# Fitting a minibinder to GTP cyclohydrolase 1

This site on GTP cyclohydrolase 1, from an unclassified Mesorhizobium, poses a mixed chemical problem. Its loops put oily side chains beside acidic ones and exposed backbone, while a neighbouring helix carries positive charge. A binder, here one of 94 residues, has to cover the nonpolar surface without stranding polar groups away from water.

Target sequence: MDLHSQILNDTEDGVSASAEGNSVGDGQPRAVGRVRPTRYDAEAAVRTLISWAGDDPARPGLIDTPARVIRAYEEWFAGYRQDPVRLLERTFDEIGGYNQAVELHDIAFHSFCEHHMAAIHGKAYIAYMPLNRVVGISKLARVVEACARRLQVQERLTDDIACAIEDALQPGGVAVVLVAEHGCMTSRGVHAHGTRMVTKRMLGVFETNIDLRREFLSSIPV

Starting binder: SKEFIEKFGLTEEEIEDFSDAAGLVVGNAYNGSGKGMLKYVKENGEDAMSKDELVEFLKNNPSFYDFFKELMEKHNITLSELHEIFIKLLLEAQ

All structures and binding effects here come from computation, not experiment. Each round is compared with the parent sequence, the best design up to that point. Replacements are always in the binder, and target residues are identified as such.

## Round 1: S63N

S63, in helix 5, rests against target F92 and hydrogen-bonds to the backbone of target D93. Can asparagine take its place?

Prediction: The modelled interface deteriorates sharply, and no reliable binding arrangement emerges. The longer side chain probably does not fit so near the target backbone. Serine stays.

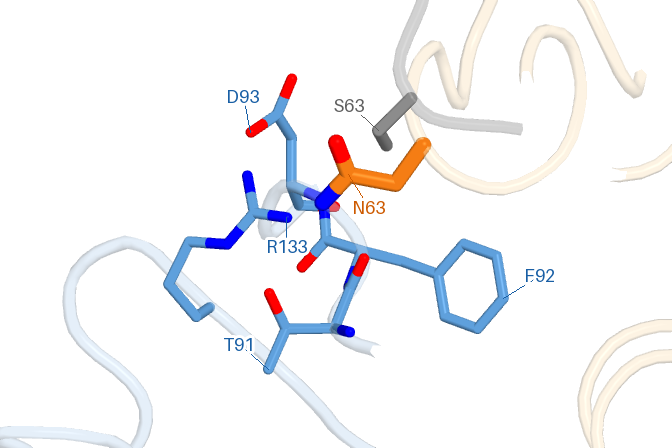
S63N overlaid on the parent's pose near target F92 and D93, with the old side chain gray, the new one orange and target residues blue. Each close-up shows one of several predicted models, with close polar atoms joined by dashes; the text counts only contacts that most of the models share.

## Round 2: N31S

Loop residue N31 has no lasting contact with the target. What does serine do here?

Prediction: Little changes. Serine also finds no steady partner, and the parent sequence keeps N31.

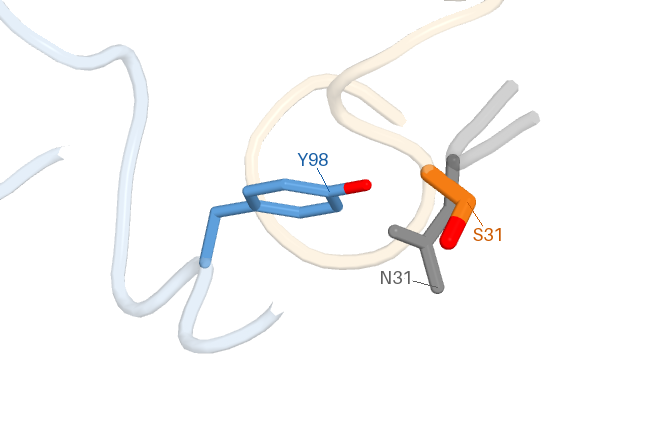
N31S near target Y98.

## Round 3: G27M

G27, in helix 2, makes no consistent target contact. What if it becomes methionine?

Prediction: This is expected to help, and M27 is carried forward. The binder shifts, but methionine gains no steady contact, so contacts do not explain the result. Replacing flexible glycine may stabilize the helix.

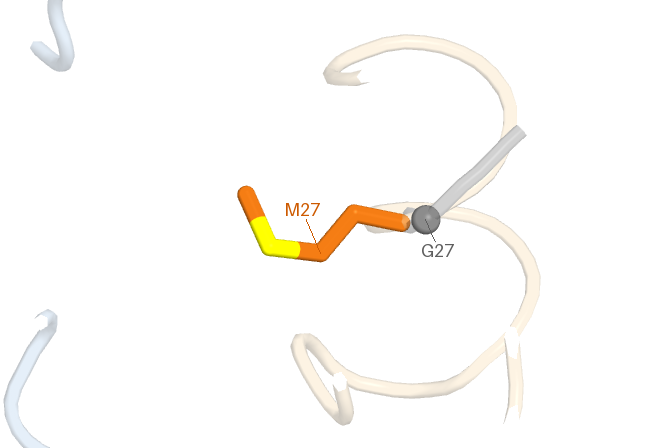
G27M, with no target residue near enough to draw.

## Round 4: E16I

E16, in helix 2, touches target S138 and forms salt bridges with target K139 and R142. How does isoleucine compare?

Prediction: The two are about level, and E16 stays. Isoleucine only grazes those residues, but binder E13 picks up a salt bridge to target R142, which may compensate.

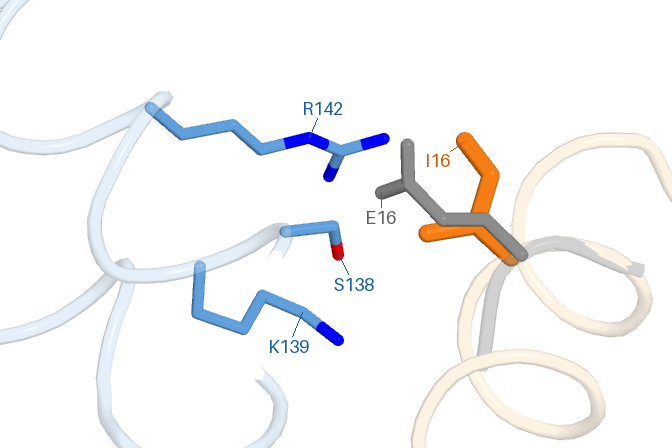
E16I beside target S138, K139 and R142.

## Round 5: A21W

In the starting design, A21 of helix 2 lies against target F92. What happens with tryptophan?

Prediction: It is expected to hurt badly, and the binder can no longer be placed with confidence. A space suited to a methyl group probably cannot hold two fused rings. Alanine remains.

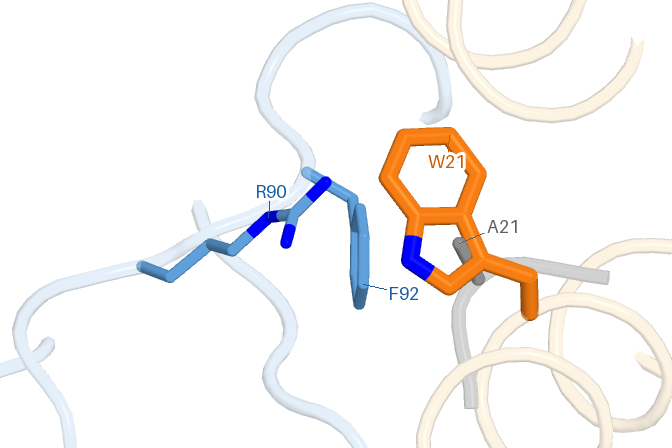
A21W beside target R90 and F92.

## Round 6: L24F+F67Y

L24 in helix 2 contacts target F92 and V134, while F67 in helix 5 meets target R90 and F92. How do phenylalanine and tyrosine fare in their places?

Prediction: The modelled interface deteriorates greatly, leaving no dependable pose, and neither is kept. Extra bulk may crowd target F92, though either replacement could be responsible.

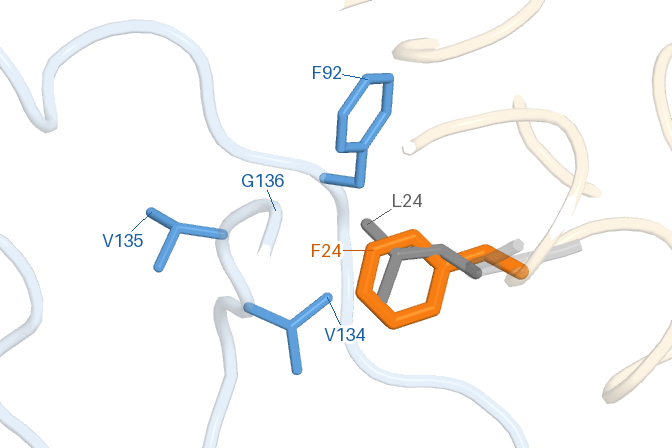
L24F overlaid on the parent's pose near target F92, V134, V135 and G136.

## Round 7: D20T+F57I

D20 in helix 2 sits against target G136, hydrogen-bonds to target S138 and pairs with target K139. F57 in helix 4 touches target I95. What follows from threonine and isoleucine here?

Prediction: The pair is expected to hurt severely and is dropped. No convincing complex forms in the model. Losing aspartate's charge is a plausible cause, but so is losing the ring at 57.

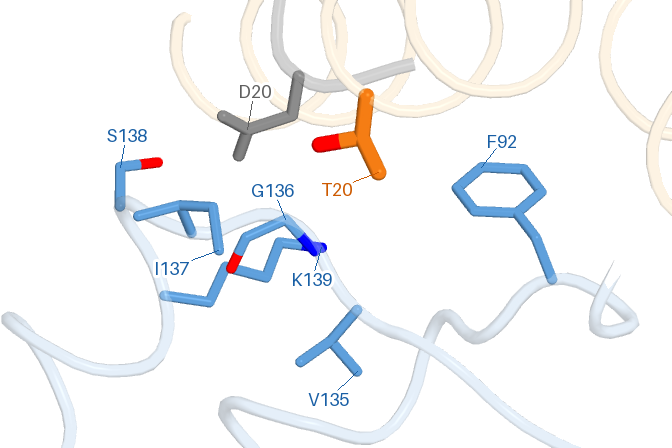
D20T near target G136, S138 and K139.

## Round 8: N28I

N28, in helix 2, leans on target I95. What does isoleucine change?

Prediction: The modelled interface improves, and I28 joins the parent sequence. It still meets target I95, probably a better match for a hydrocarbon than for an amide. The binder also repositions, bringing its M27 onto target V102 and its N61 and P62 against target E94.

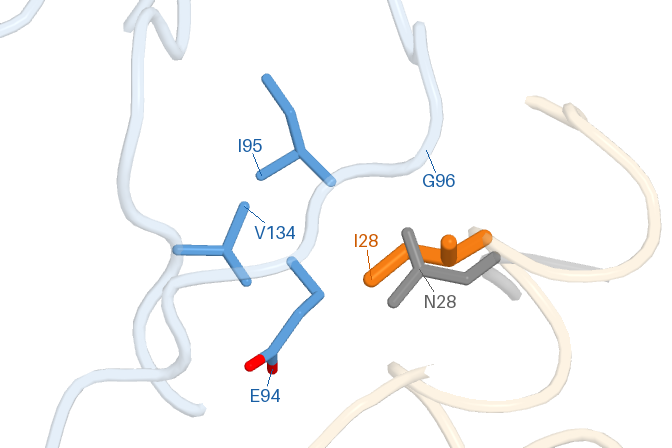
N28I near target E94, I95 and V134.

## Round 9: S63F+F64W

S63 now hydrogen-bonds to target D93 and E94, and both it and its helix 5 neighbour F64 touch target F92. What do phenylalanine and tryptophan bring?

Prediction: They are expected to hurt greatly, so the parent sequence stands. Both rings reach target F92, but the serine's hydrogen bonds vanish and the binder moves. Binder D17 loses its salt bridge to target K139, and binder D20 its bond to the backbone of target S138. The combined bulk may lever helix 2 out of position.

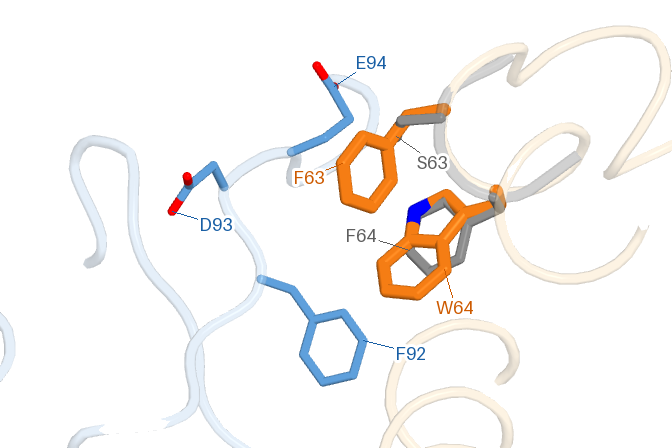
S63F+F64W near target F92, D93 and E94, with the old binder overlaid on the new pose.

## Round 10: D47G

D47 lies in a loop with no steady target partner. Does glycine make a difference?

Prediction: The modelled interface is essentially unchanged, probably because neither residue engages the target. D47 is retained.

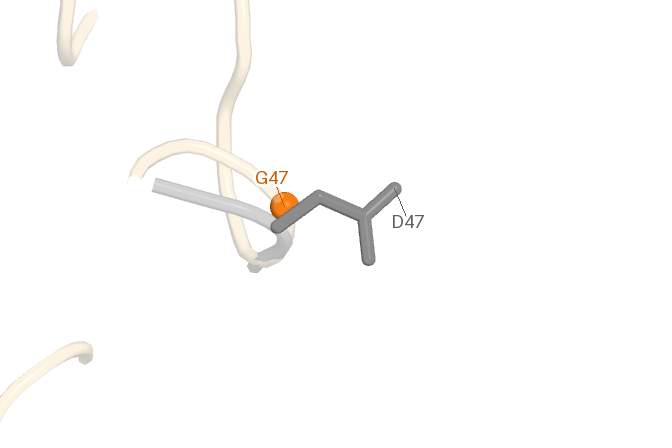
D47G, with no target residue within drawing range.

## Round 11: P62K

P62, in helix 5, touches target E94. How does lysine behave beside this acid?

Prediction: The effect is roughly neutral, and proline stays. K62 bonds to target E94 through its own backbone and forms no salt bridge. Binder N61 and S63 lose their contacts with that glutamate, perhaps cancelling any gain.

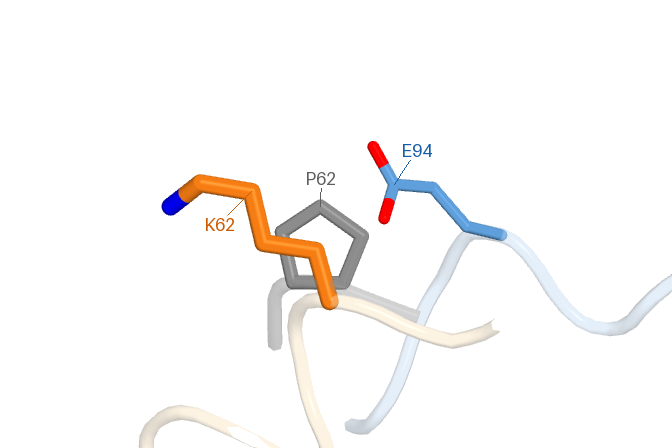
P62K beside target E94.

## Round 12: D20T+L24I

D20 bonds to the side chain and backbone of target S138 and pairs with target K139. L24 nestles among target F92, V134 and V135. Can threonine and isoleucine substitute?

Prediction: Together they are expected to hurt a great deal, and both are discarded. No trustworthy pose is found. Both branch close to the backbone, which may strain helix 2, and threonine lacks the charge, but their effects cannot be separated.

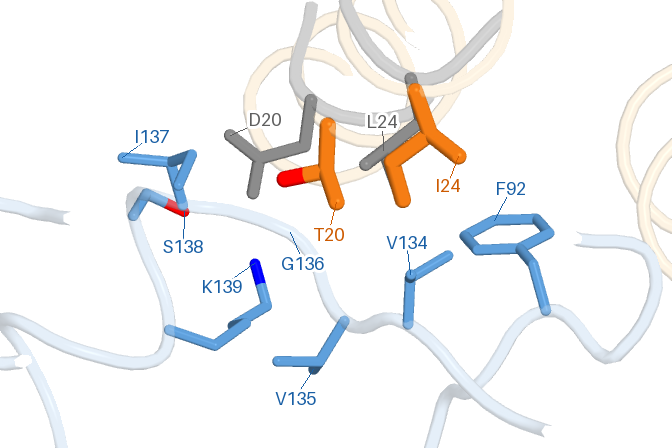
D20T+L24I overlaid on the parent's pose near target F92, V134, S138 and K139.

## Round 13: L24Q

What if L24 alone, against target F92, V134 and V135, becomes glutamine?

Prediction: The modelled interface deteriorates steeply, so leucine remains. Glutamine still touches target V134 and hydrogen-bonds to the backbone of target V135, but it leaves target F92, and binder D20 loses its salt bridge. One new hydrogen bond apparently cannot repay the lost nonpolar fit.

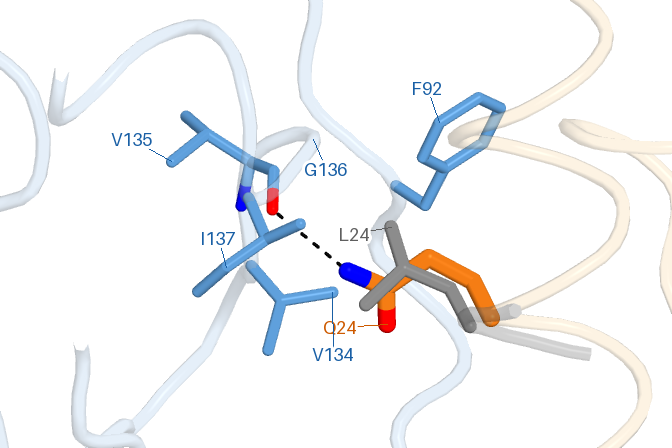
L24Q near target F92, V134 and V135.

## Round 14: G32L+G34V

Loop residue G32 hydrogen-bonds through its backbone to target Y98, while G34 in helix 3 has no regular contact. What happens with leucine and valine?

Prediction: The modelled interface improves greatly, and both enter the parent sequence. L32 keeps the backbone bond, and binder V34 and M27 settle on target I137. Binder I28 reaches target Y98, and binder N31 bonds to the backbone of target N99, although several contacts with target E94 disappear. Greater nonpolar burial and a stiffer backbone may both contribute, and the credit belongs to the pair.

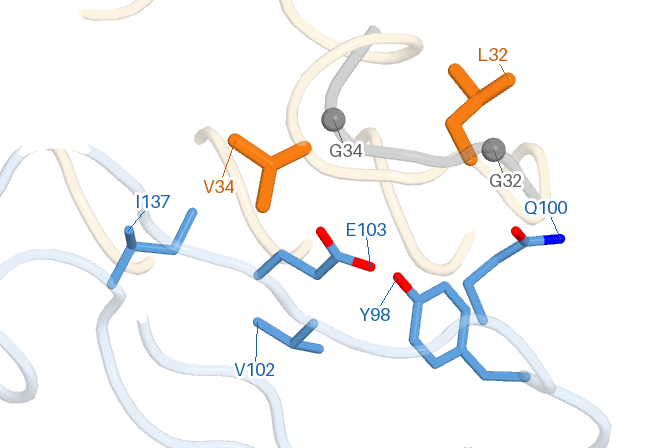
G32L+G34V near target Y98, Q100, V102 and I137.

## Round 15: S33D

Loop residue S33 only brushes target Y98 and Q100. What does aspartate do?

Prediction: It is expected to make little difference, and serine stays. D33 skims the same residues plus target A101, probably leaving its charge mostly in water.

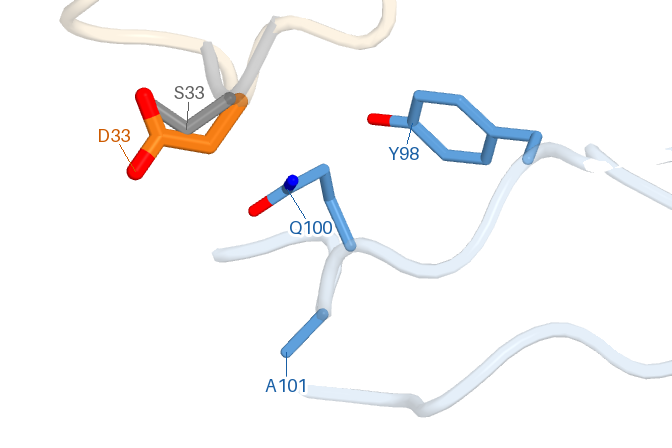
S33D near target Y98, Q100 and A101, with the old binder overlaid on the new pose.

## Round 16: F64R

F64 rests on target F92. How does arginine compare?

Prediction: The replacement is expected to hurt and is not kept. Arginine still touches target F92 and adds a salt bridge and a hydrogen bond with target E94. However, binder S63 loses its hold on target F92 and D93, which seems to outweigh those gains.

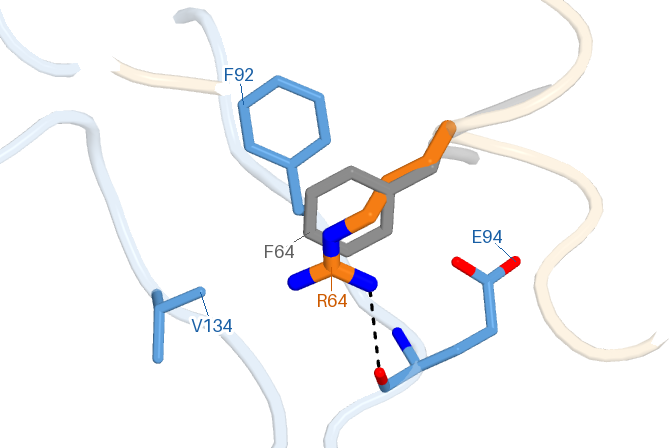
F64R near target F92, E94 and V134.

## The resulting design

The best design overall carries G27M+N28I+G32L+G34V, and its predicted interface is confident and far better than the starting one.

Final binder: SKEFIEKFGLTEEEIEDFSDAAGLVVMIAYNLSVKGMLKYVKENGEDAMSKDELVEFLKNNPSFYDFFKELMEKHNITLSELHEIFIKLLLEAQ

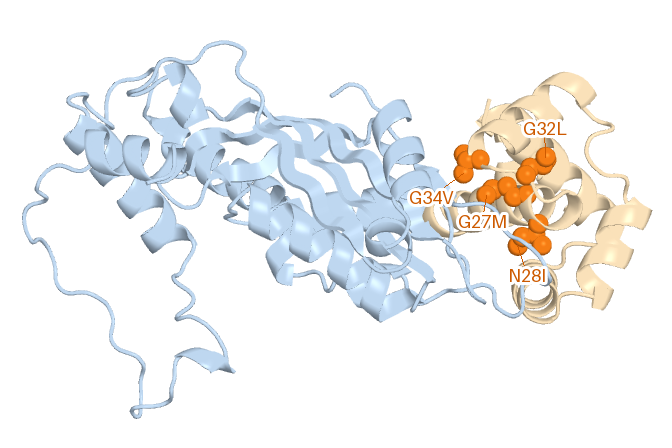
The whole final complex, with the target pale blue, the binder pale orange and side chains that differ from the start as orange spheres.

## What does this target want from a binder?

The predictions favor closely fitted nonpolar side chains around target F92, supplied by binder L24, F64 and F67, with a small alanine at 21 and a serine at 63 that bonds to the target backbone. They also favor extending the hydrophobic cover to target I95, Y98, V102 and I137 through binder M27, I28 and V34, the last tested only together with L32.

On the polar side, they favor keeping binder D20 against target S138, although it is never replaced alone. Binder E16 and D17 meet the target's positive charges, with E16 apparently replaceable.

The predictions argue against extra bulk around target F92 and against trading nonpolar contacts there for polar ones, even when a new hydrogen bond or salt bridge results. The replacements tried at binder positions 31, 33, 47 and 62 are expected to matter little.